# Mutating a minibinder against an avidin family protein

The target is an avidin family protein from Roseobacteraceae.

Target sequence: MRNLILAVALAATPAISETFEETAKGLGTSANEAMPISDSHVVLKTAGSYEMFEVSDGHPLKGASGPCFGSVEVMGADVSGGGVCVFDTATGDKAVMQWHAGGMGEDGALTGEWTVSGGTGKWTGASGGGTFSSLTDASTGKFVNTIEGAITIE

Starting binder: MKKSKKKKRLKRKFRRLRRRAFRRFVRKIREAQRDNPDGDPDPPSGADALAVLQSYVREAMKQLRAELRQ

Here is the predicted structure of the unmutated complex.
Amino acid sequence: MRNLILAVALAATPAISETFEETAKGLGTSANEAMPISDSHVVLKTAGSYEMFEVSDGHPLKGASGPCFGSVEVMGADVSGGGVCVFDTATGDKAVMQWHAGGMGEDGALTGEWTVSGGTGKWTGASGGGTFSSLTDASTGKFVNTIEGAITIE
Amino acid sequence: MKKSKKKKRLKRKFRRLRRRAFRRFVRKIREAQRDNPDGDPDPPSGADALAVLQSYVREAMKQLRAELRQ
């Protein structure tokens, strides 16, 4: 007599995922330091802290905060760099983003691309990416980042 | 075609102005280091280094836009 009839059923994981494509505004404070190398080369040690995301209720970044850090080189007419952001999200999960900077807009914004590296909880299998544009107020150190693209959460 | 050539010419002008703004930025940072050479990295400006760079680029572009309107 076979007693283990339903235990192996596929009921375990119909993965339910949701994709969020809303453009986000990230607000926070930066403390970037410059390390002069030569007459045409400066390294920026970047540091910033996201304090708020302007997004719709229910967005995975609503209520998230945390540091972003890395480096950006200024050489000739070009910028190049990258780093990571580590967010504490409203559910108590960690979310990790990777960013790369390679451009500067006509308004002086630092521009580049980002991707989801993962995190904990719902962020463990998360994916996504897009573009960003970052402006910092010189007198206050406050930044406003515009973040476009998509985040898919399990 | 005219649109493509005009766009390429504007990109070169923007890159040249960005280079000038970056040279201005590098000069500012090196002058601050020279004036405070040891573990005191810069004078008390309070300004974020990336934000200063961004402001120089913005100033250069403001001048370019004004010249193009003439």
């Amino acid at each position: 007599m076979r007693n283990l009839i339903l235990a192996v059923a596929l009921a375990a994981t119909p993965a339910i995922s949701e994709t969020f494509e809303e453009t986000a505004k990230g607000l926070g404070t930066s403390a970037n330091e410059a390390m002069p190398i030569s007459d045409s080369h400066v390294v920026l040690k970047t540091a910033g802290s996201y304090e708020m995301f302007e997004v719709s209720d229910g967005h995975p970044l609503k209520g998230a905060s945390g540091p972003c850090f890395g480096s950006v080189e200024v050489m000739g007419a070009d910028v190049s760099g990258g780093g990571v952001c580590v967010f504490d999200t409203a559910t108590g999960d960690k979310a990790v983003m990777q960013w790369h900077a390679g451009g500067m807009g006509e308004d002086g914004a630092l521009t580049g691309e980002w991707t989801v590296s993962g995190g904990t909880g719902k962020w463990t299998g998360a994916s996504g990416g897009g573009t960003f544009s970052s402006l910092t107020d010189a007198s206050t150190g406050k930044f406003v980042n515009t973040i476009e693209g998509a985040i898919t959460i399990e | 075609m005219k649109k493509s050539k005009k766009k390429k010419r504007l990109k070169r002008k923007f890159r040249r102005l960005r280079r000038r703004a970056f040279r201005r930025f590098v000069r500012k940072i090196r002058e601050a280091q020279r004036d405070n050479p040891d573990g005191d990295p810069d004078p008390p400006s309070g300004a974020d280094a990336l934000a200063v760079l961004q402001s120089y680029v913005r100033e250069a572009m403001k001048q370019l836009r004004a010249e193009l309107r003439q």

All structures and binding effects described here are predicted by computer rather than measured in a lab.

## 1. Arg30Gln, Ala47Ser, Leu50Ala

Together, Arg30Gln, Ala47Ser and Leu50Ala are computed to be strongly unfavorable against the starting design, which remains the baseline, the best design so far. In that baseline, binder Arg30 forms a salt bridge with target Asp39, while binder Leu50 rests against target Asn32 and Leu44. Binder Ala47 only grazes the surface. Losing both a charge pair and hydrophobic bulk could be costly, but the variant cannot be placed reliably on the target.

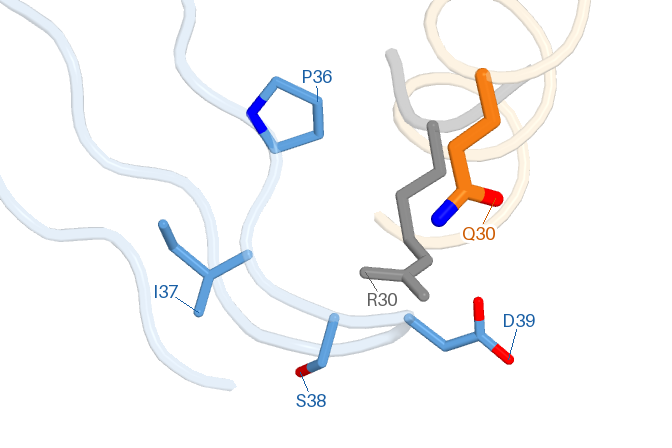
Arg30Gln, with the old side chain in gray, the new one in orange, and target Pro36, Ser38 and Asp39 in blue. Dashes in these pictures mark polar contacts in a single prediction; some don't hold up in repeat predictions, and the text doesn't count them.

## 2. Ala49Pro, Val57Ser

Pairing Ala49Pro with Val57Ser is expected to reduce affinity sharply. At the start of the binder's second helix, proline cannot donate a backbone hydrogen bond, and the bond Ala49 makes with target Asn32 disappears. Binder Ser57 keeps target Met104 but loses Gly108. On the first helix, binder Arg15 also loses its salt bridge with target Asp78, so the cost may lie away from the mutated sites.

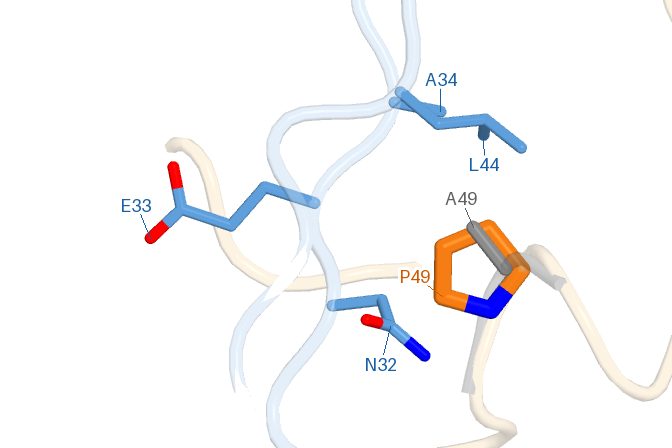
Ala49Pro beside target Asn32, Glu33 and Ala34.

## 3. Arg15His, Asp48Glu, Gln54Lys

The variant with Arg15His, Asp48Glu and Gln54Lys is computed to be highly unfavorable. It yields no trustworthy complex, leaving only the old contacts as clues. Binder Arg15 pairs with target Asp78, binder Asp48 hydrogen-bonds to target Ser30 and Asn32, and binder Gln54 bonds to the target backbone at Gly108, Ser134 and Thr136. Histidine is shorter than arginine and usually neutral, and lysine cannot accept hydrogen bonds as glutamine does, so either could disrupt these links.

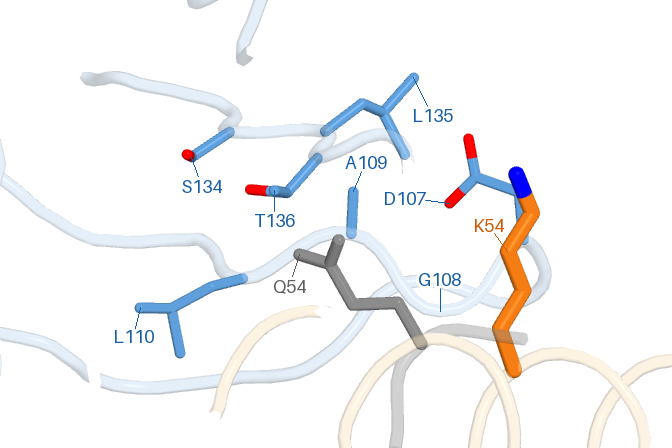
Gln54Lys among target Gly108, Ser134, Leu135 and Thr136.

## 4. Val57Leu, Met61Glu

Val57Leu and Met61Glu are expected to reduce affinity. Binder Leu57 loses touch with target Met104. Binder Glu61 gains a hydrogen bond to the backbone of target Asp107, but puts a negative charge beside target Glu106, where methionine is neutral. Repulsion is a plausible cause, although binder Arg15 and Arg18 also lose their polar links to the target.

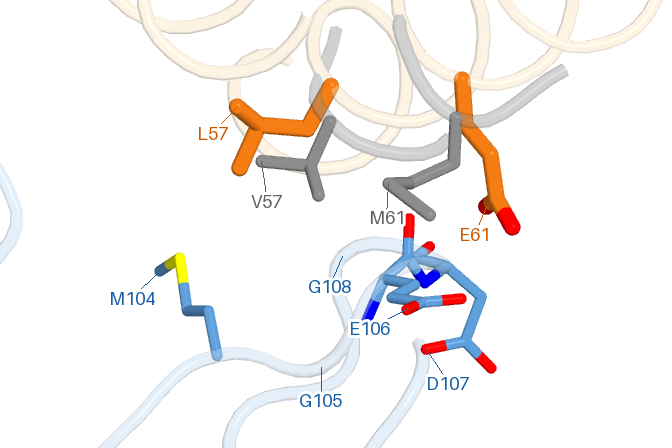
Val57Leu and Met61Glu along the target stretch from Met104 to Gly108.

## 5. Phe22Trp, Ala47Met, Ala51Glu

Combining Phe22Trp, Ala47Met and Ala51Glu is computed to be very unfavorable. Binder Phe22 nestles among target Val74, Ala77, Asp78, Val79 and Met104, where tryptophan may be too bulky. Binder Ala51 lies against target Thr136 and Ala138, which may not accommodate a long, charged side chain. With no dependable bound structure for the variant, both ideas are conjecture.

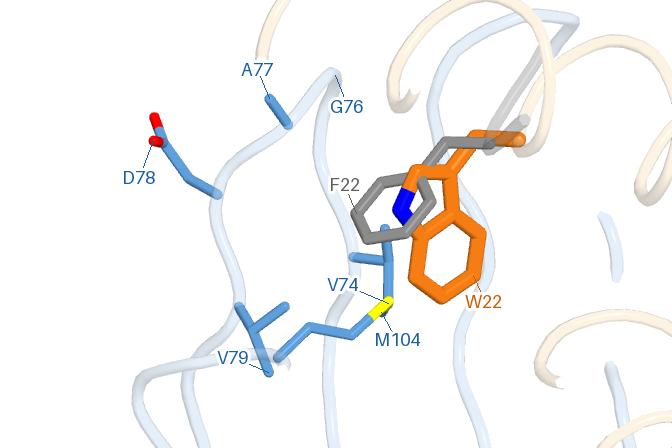
Phe22Trp with target Val74, Ala77, Val79 and Met104.

## 6. Val26Lys, Ala47Glu

With Val26Lys and Ala47Glu, the expected result is a large reduction in affinity. Binder Lys26 gains a salt bridge with target Asp39 but gives up valine's hydrophobic contact with target Val42, while binder Glu47 settles against target Ala138. Binder Arg15 again separates from target Asp78. The new charge pair apparently cannot make up for what is lost.

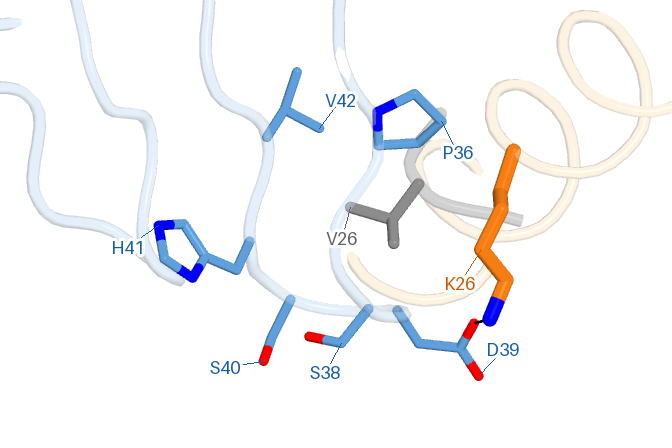
Val26Lys near target Pro36, Ser38, Asp39 and Val42.

## 7. Arg18Ser, Ala49Ser

Arg18Ser plus Ala49Ser is computed to be strongly unfavorable. In the baseline, binder Arg18 hydrogen-bonds to the backbone of target Ala77, and binder Ala49 fits against target Glu33 and Ala34. Serine is probably too short for the first role and may be too polar for the second, but the variant's placement is too uncertain to tell.

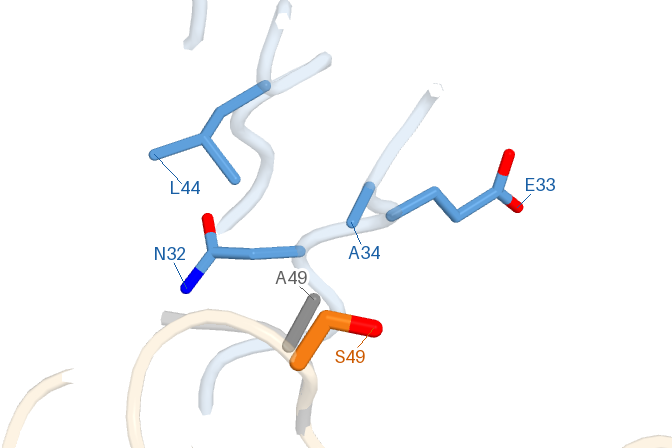
Ala49Ser next to target Asn32, Glu33, Ala34 and Leu44.

## 8. Arg15Lys, Arg19Ser, Arg65Ser

Replacing arginines through Arg15Lys, Arg19Ser and Arg65Ser is expected to reduce affinity. Although still positive, binder Lys15 does not keep the salt bridge with target Asp78, which suggests that arginine's reach and broad guanidinium group matter. Binder Ser19 only brushes target Ala77, and binder Ser65 loses an already faint contact with target Glu106.

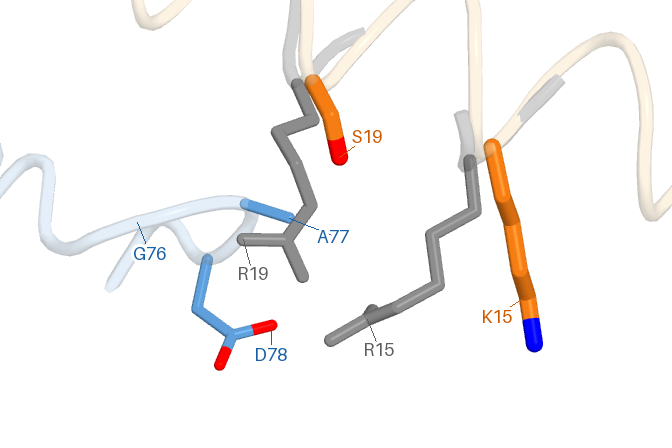
Arg19Ser and Arg15Lys opposite target Gly76, Ala77 and Asp78.

## 9. Phe14Tyr, Arg15Met, Leu53Phe

Phe14Tyr, Arg15Met and Leu53Phe are expected to reduce affinity greatly, so the starting design is still the baseline. Binder Tyr14 stays against target Glu106, and binder Phe53 against target Val74 and Met104. The clearer change is at binder Met15, which has no charge to offer target Asp78. Binder Phe22 also shifts from target Ala77 and Asp78 toward Ser40 and Val42, possibly crowded by the new ring at position 53.

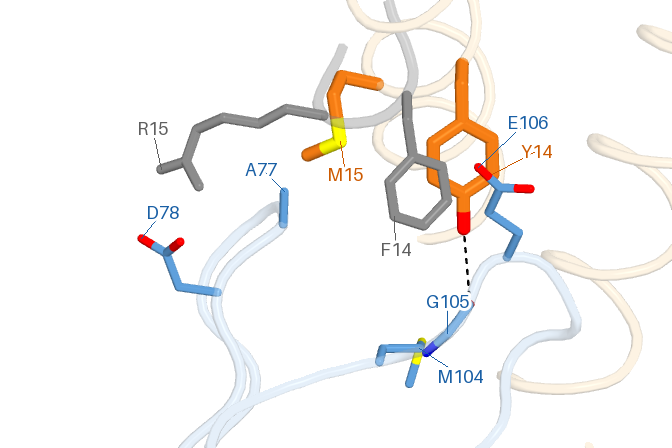
Phe14Tyr and Arg15Met with target Ala77, Asp78 and Glu106.

## 10. Phe22Thr, Asp42Gly

Phe22Thr with Asp42Gly is computed to be favorable, and this variant becomes the baseline. Binder Thr22 trades the ring's broad contacts for a compact fit against target Ser40 and Val74, plus a hydrogen bond to the backbone of target Gly76. Nearby, binder Arg18 and Arg19 gain contacts with target Ala77 and Gly76, respectively. A smaller side chain may let the helix settle against this target loop. Binder Gly42 hardly reaches the target, but could contribute by loosening its own loop or removing a negative charge.

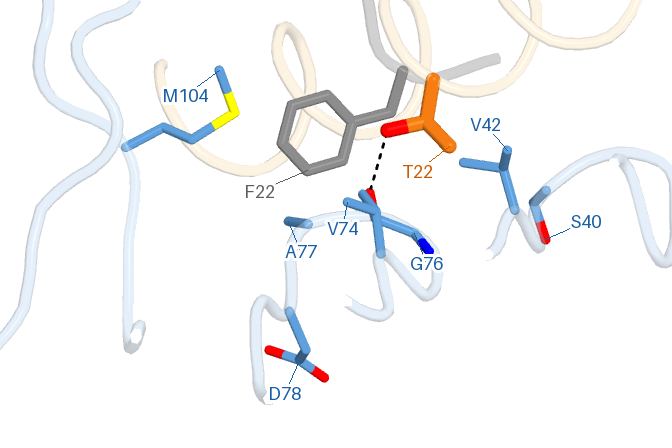
Phe22Thr amid target Ser40, Val74, Gly76 and Met104.

## 11. Arg15Lys, Ala51Asn, Gln54Tyr

Against the new baseline, Arg15Lys, Ala51Asn and Gln54Tyr are computed to be highly unfavorable. Binder Tyr54 touches target Leu110 but forfeits glutamine's hydrogen bonds to the target backbone, and binder Lys15 again fails to pair with target Asp78. Those losses seem to outweigh the new bonds from binder Asn51 to the backbone of target Asp137 and Ala138.

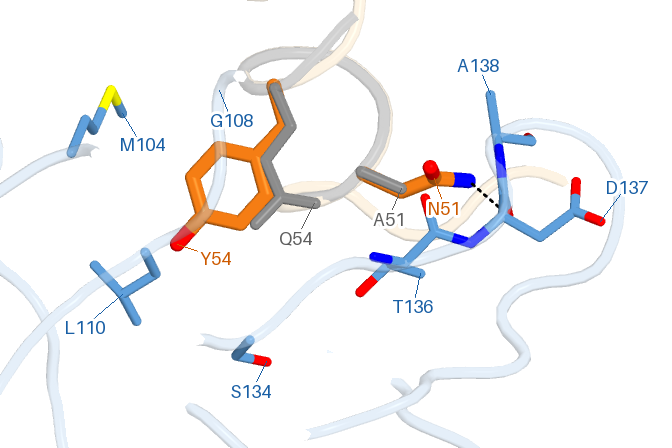
Gln54Tyr and Ala51Asn near target Leu110, Ser134, Thr136 and Ala138.

## 12. Phe14Val, Arg18Met, Arg23Phe

Affinity is expected to stay about the same with Phe14Val, Arg18Met and Arg23Phe, and they are not carried forward. Binder Val14 lets go of target Gly105 and Glu106. Binder Met18 still lies against target Ala77 and Met104, without arginine's hydrogen bond, and binder position 23 switches from target Ser40 to Asp39. Neither the ring at 14 nor the bond from 18 appears essential in this baseline.

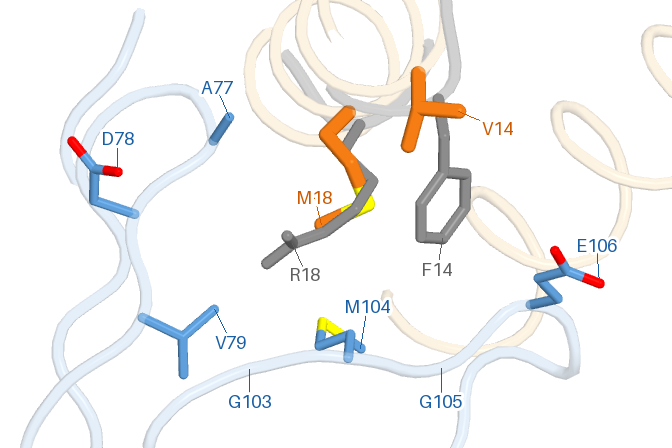
Arg18Met and Phe14Val beside target Ala77, Met104, Gly105 and Glu106.

## 13. Thr22Val, Asp48Glu, Arg58Lys

Thr22Val, Asp48Glu and Arg58Lys are computed to be roughly neutral, leaving the baseline in place. Binder Val22 keeps target Ser40 and Val74 but lacks the hydroxyl to bond with Gly76, hinting that size matters more here than that bond. Binder Glu48 preserves the hydrogen bonding to target Asn32 and adds a backbone link to Ala138. Binder Lys58 still touches target Asp107 but no longer bonds to it.

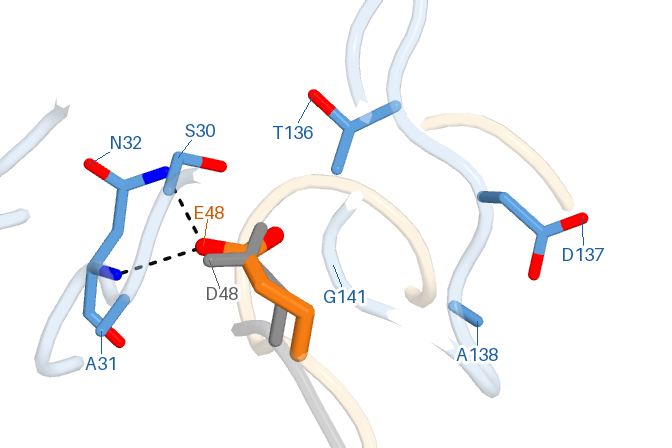
Asp48Glu among target Asn32, Thr136, Ala138 and Gly141.

## 14. Leu10Val, Ala47Val, Ala49Pro

Leu10Val, Ala47Val and Ala49Pro are expected to enhance affinity, and all three join the baseline. Binder position 10 stays off the interface, and Val47 only skims target Ala138. Binder Pro49 loses the backbone hydrogen bond to target Asn32 but sits against Asn32, Glu33 and Ala34.

The contacts do not explain the gain. Proline often suits the start of a helix and may stiffen this one. Since the same mutation is part of the strongly unfavorable variant 2, its context probably matters.

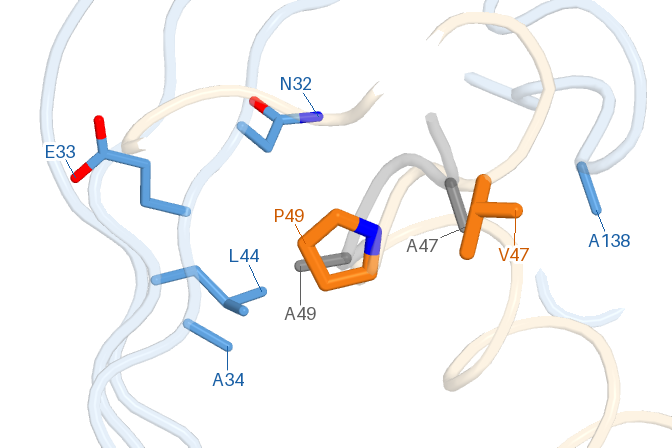
Ala49Pro and Ala47Val with target Asn32, Glu33, Ala34 and Ala138.

## 15. Lys13Leu, Ala51Gly, Val57Ser

Little change in affinity is expected from Lys13Leu, Ala51Gly and Val57Ser, so the baseline stands. Binder position 13 makes no lasting contact either way. Binder Gly51 largely loses target Thr136 and Ala138, and binder Ser57 loses target Gly108. New hydrophobic contacts, from binder Val26 to target Val42 and binder Leu50 to target Leu44, may compensate. Both mutations of variant 2 are thus tolerated together in this background.

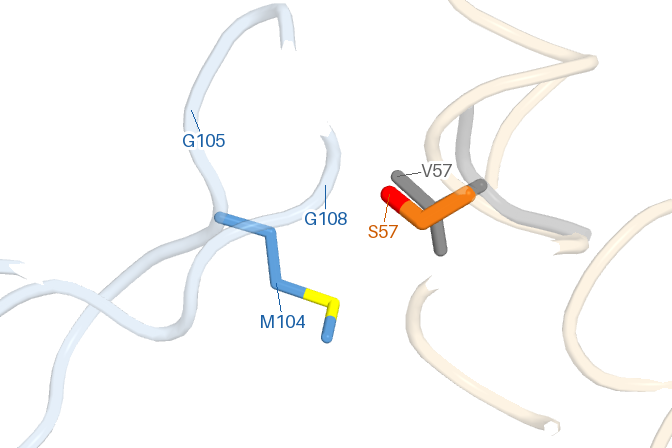
Val57Ser alongside target Met104, Gly105 and Gly108.

## 16. Arg19Ala, Thr22Phe, Leu53Tyr

The combination of Arg19Ala, Thr22Phe and Leu53Tyr is computed to be very unfavorable. Binder positions 19 and 22 both lose target Gly76, and the restored ring lies against target Ser40, His41, Val42 and Val74. Binder Tyr53 also reaches target Val74, while binder Phe25 comes away from target Ala34 and Leu44. Two aromatic rings may overfill this patch and displace their neighbors.

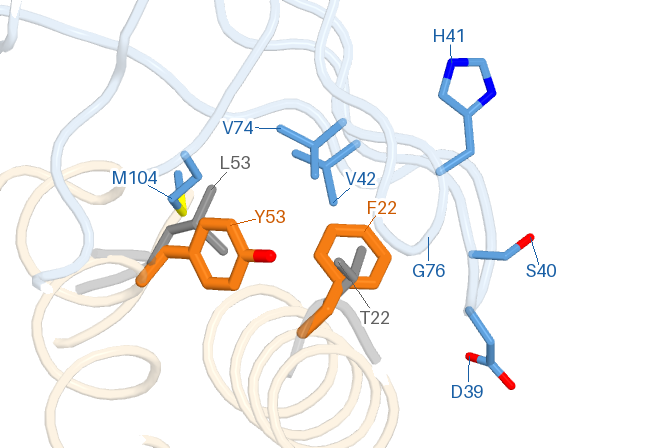
Thr22Phe and Leu53Tyr near target Ser40, Val42, Val74 and Met104.

## 17. Ala51Gly, Met61Phe

Ala51Gly and Met61Phe are computed to make little difference and are not kept. As in variant 15, binder Gly51 has only faint contact with target Thr136 and Ala138, while binder Asp48 gains a backbone hydrogen bond to target Ala138. Binder Phe61 leans on target Glu106 as methionine does, suggesting that another large, uncharged side chain can serve there.

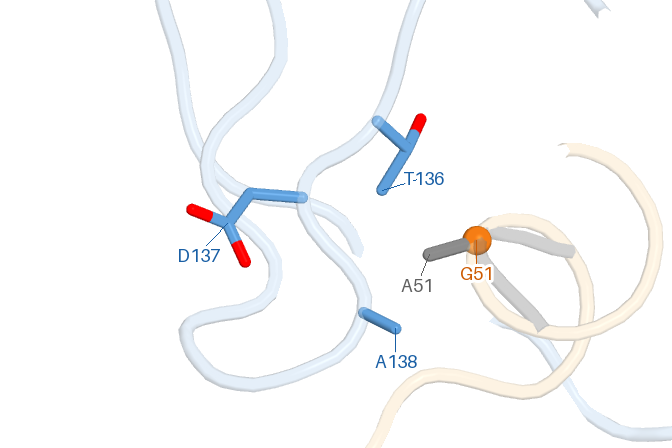
Ala51Gly facing target Thr136, Asp137 and Ala138.

## 18. Pro41Lys, Gly46Tyr

The loop mutations Pro41Lys and Gly46Tyr are expected to leave affinity essentially unchanged, and the baseline is retained. Binder Pro41 and Gly46 only graze target Glu33 and Ala138, respectively, and neither replacement finds a stable partner. These positions seem peripheral to the interface.

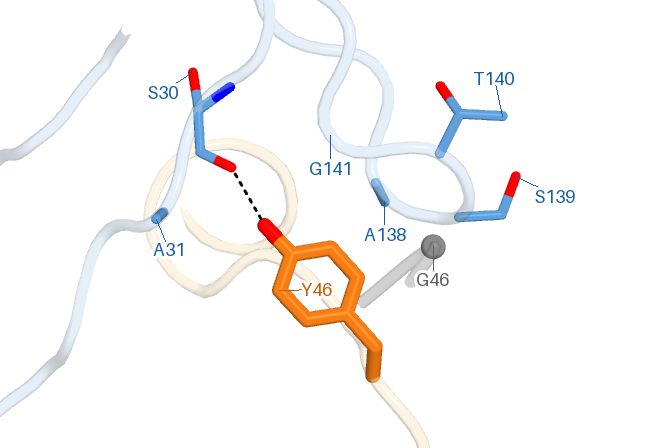
Gly46Tyr, with the old binder overlaid on the new pose, near target Ser30, Ala31 and Ala138.

## The resulting design

The best design overall is variant 14. It inherits Phe22Thr and Asp42Gly from variant 10 and adds Leu10Val, Ala47Val and Ala49Pro. Together these are expected to enhance affinity over the starting design, and the interface is predicted with confidence.

Final binder: MKKSKKKKRVKRKFRRLRRRATRRFVRKIREAQRDNPDGDPGPPSGVDPLAVLQSYVREAMKQLRAELRQ

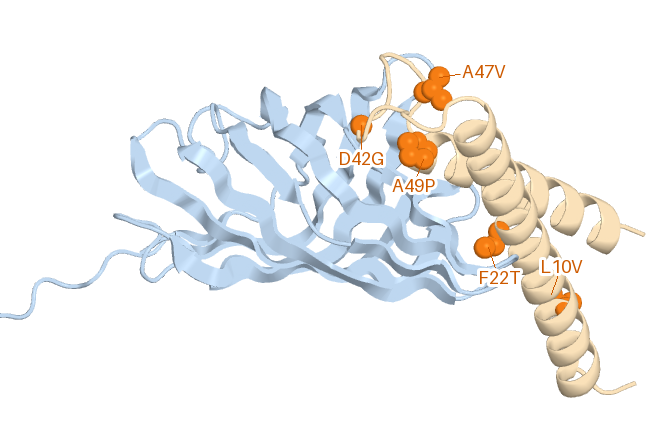
The final complex, with the target in pale blue, the binder in pale orange and the side chains that differ from the start as orange spheres.

## What this target wants from a binder

Every variant carries several mutations, so preferences at single positions are inferences.

On the binder's first helix, the predictions favor Arg15 paired with target Asp78: every variant that replaces this arginine or loses its salt bridge fares worse. They also favor a compact threonine or valine at binder position 22, against target Ser40 and Val74. Further along, binder Phe25 and Ile29 provide hydrophobic cover for target Ala34, Pro36, Val42 and Leu44, though neither is varied here.

Around the second helix, the predictions favor aspartate or glutamate at binder position 48 to hydrogen-bond with target Asn32, and glutamine at 54 to bond with the target backbone at Ser134 and Thr136. The best binder surrounds these with nonpolar Pro49, Leu50 and Leu53. Its position 51 appears to suit a small residue, and 61 a large, uncharged one.

The changes to avoid, as far as the predictions go, are aromatic rings at binder positions 22 and 53, lysine at 15 or 26, replacing Gln54, and a negative charge beside target Glu106. An added salt bridge or hydrogen bond does not appear to help when the main existing contacts are lost along the way.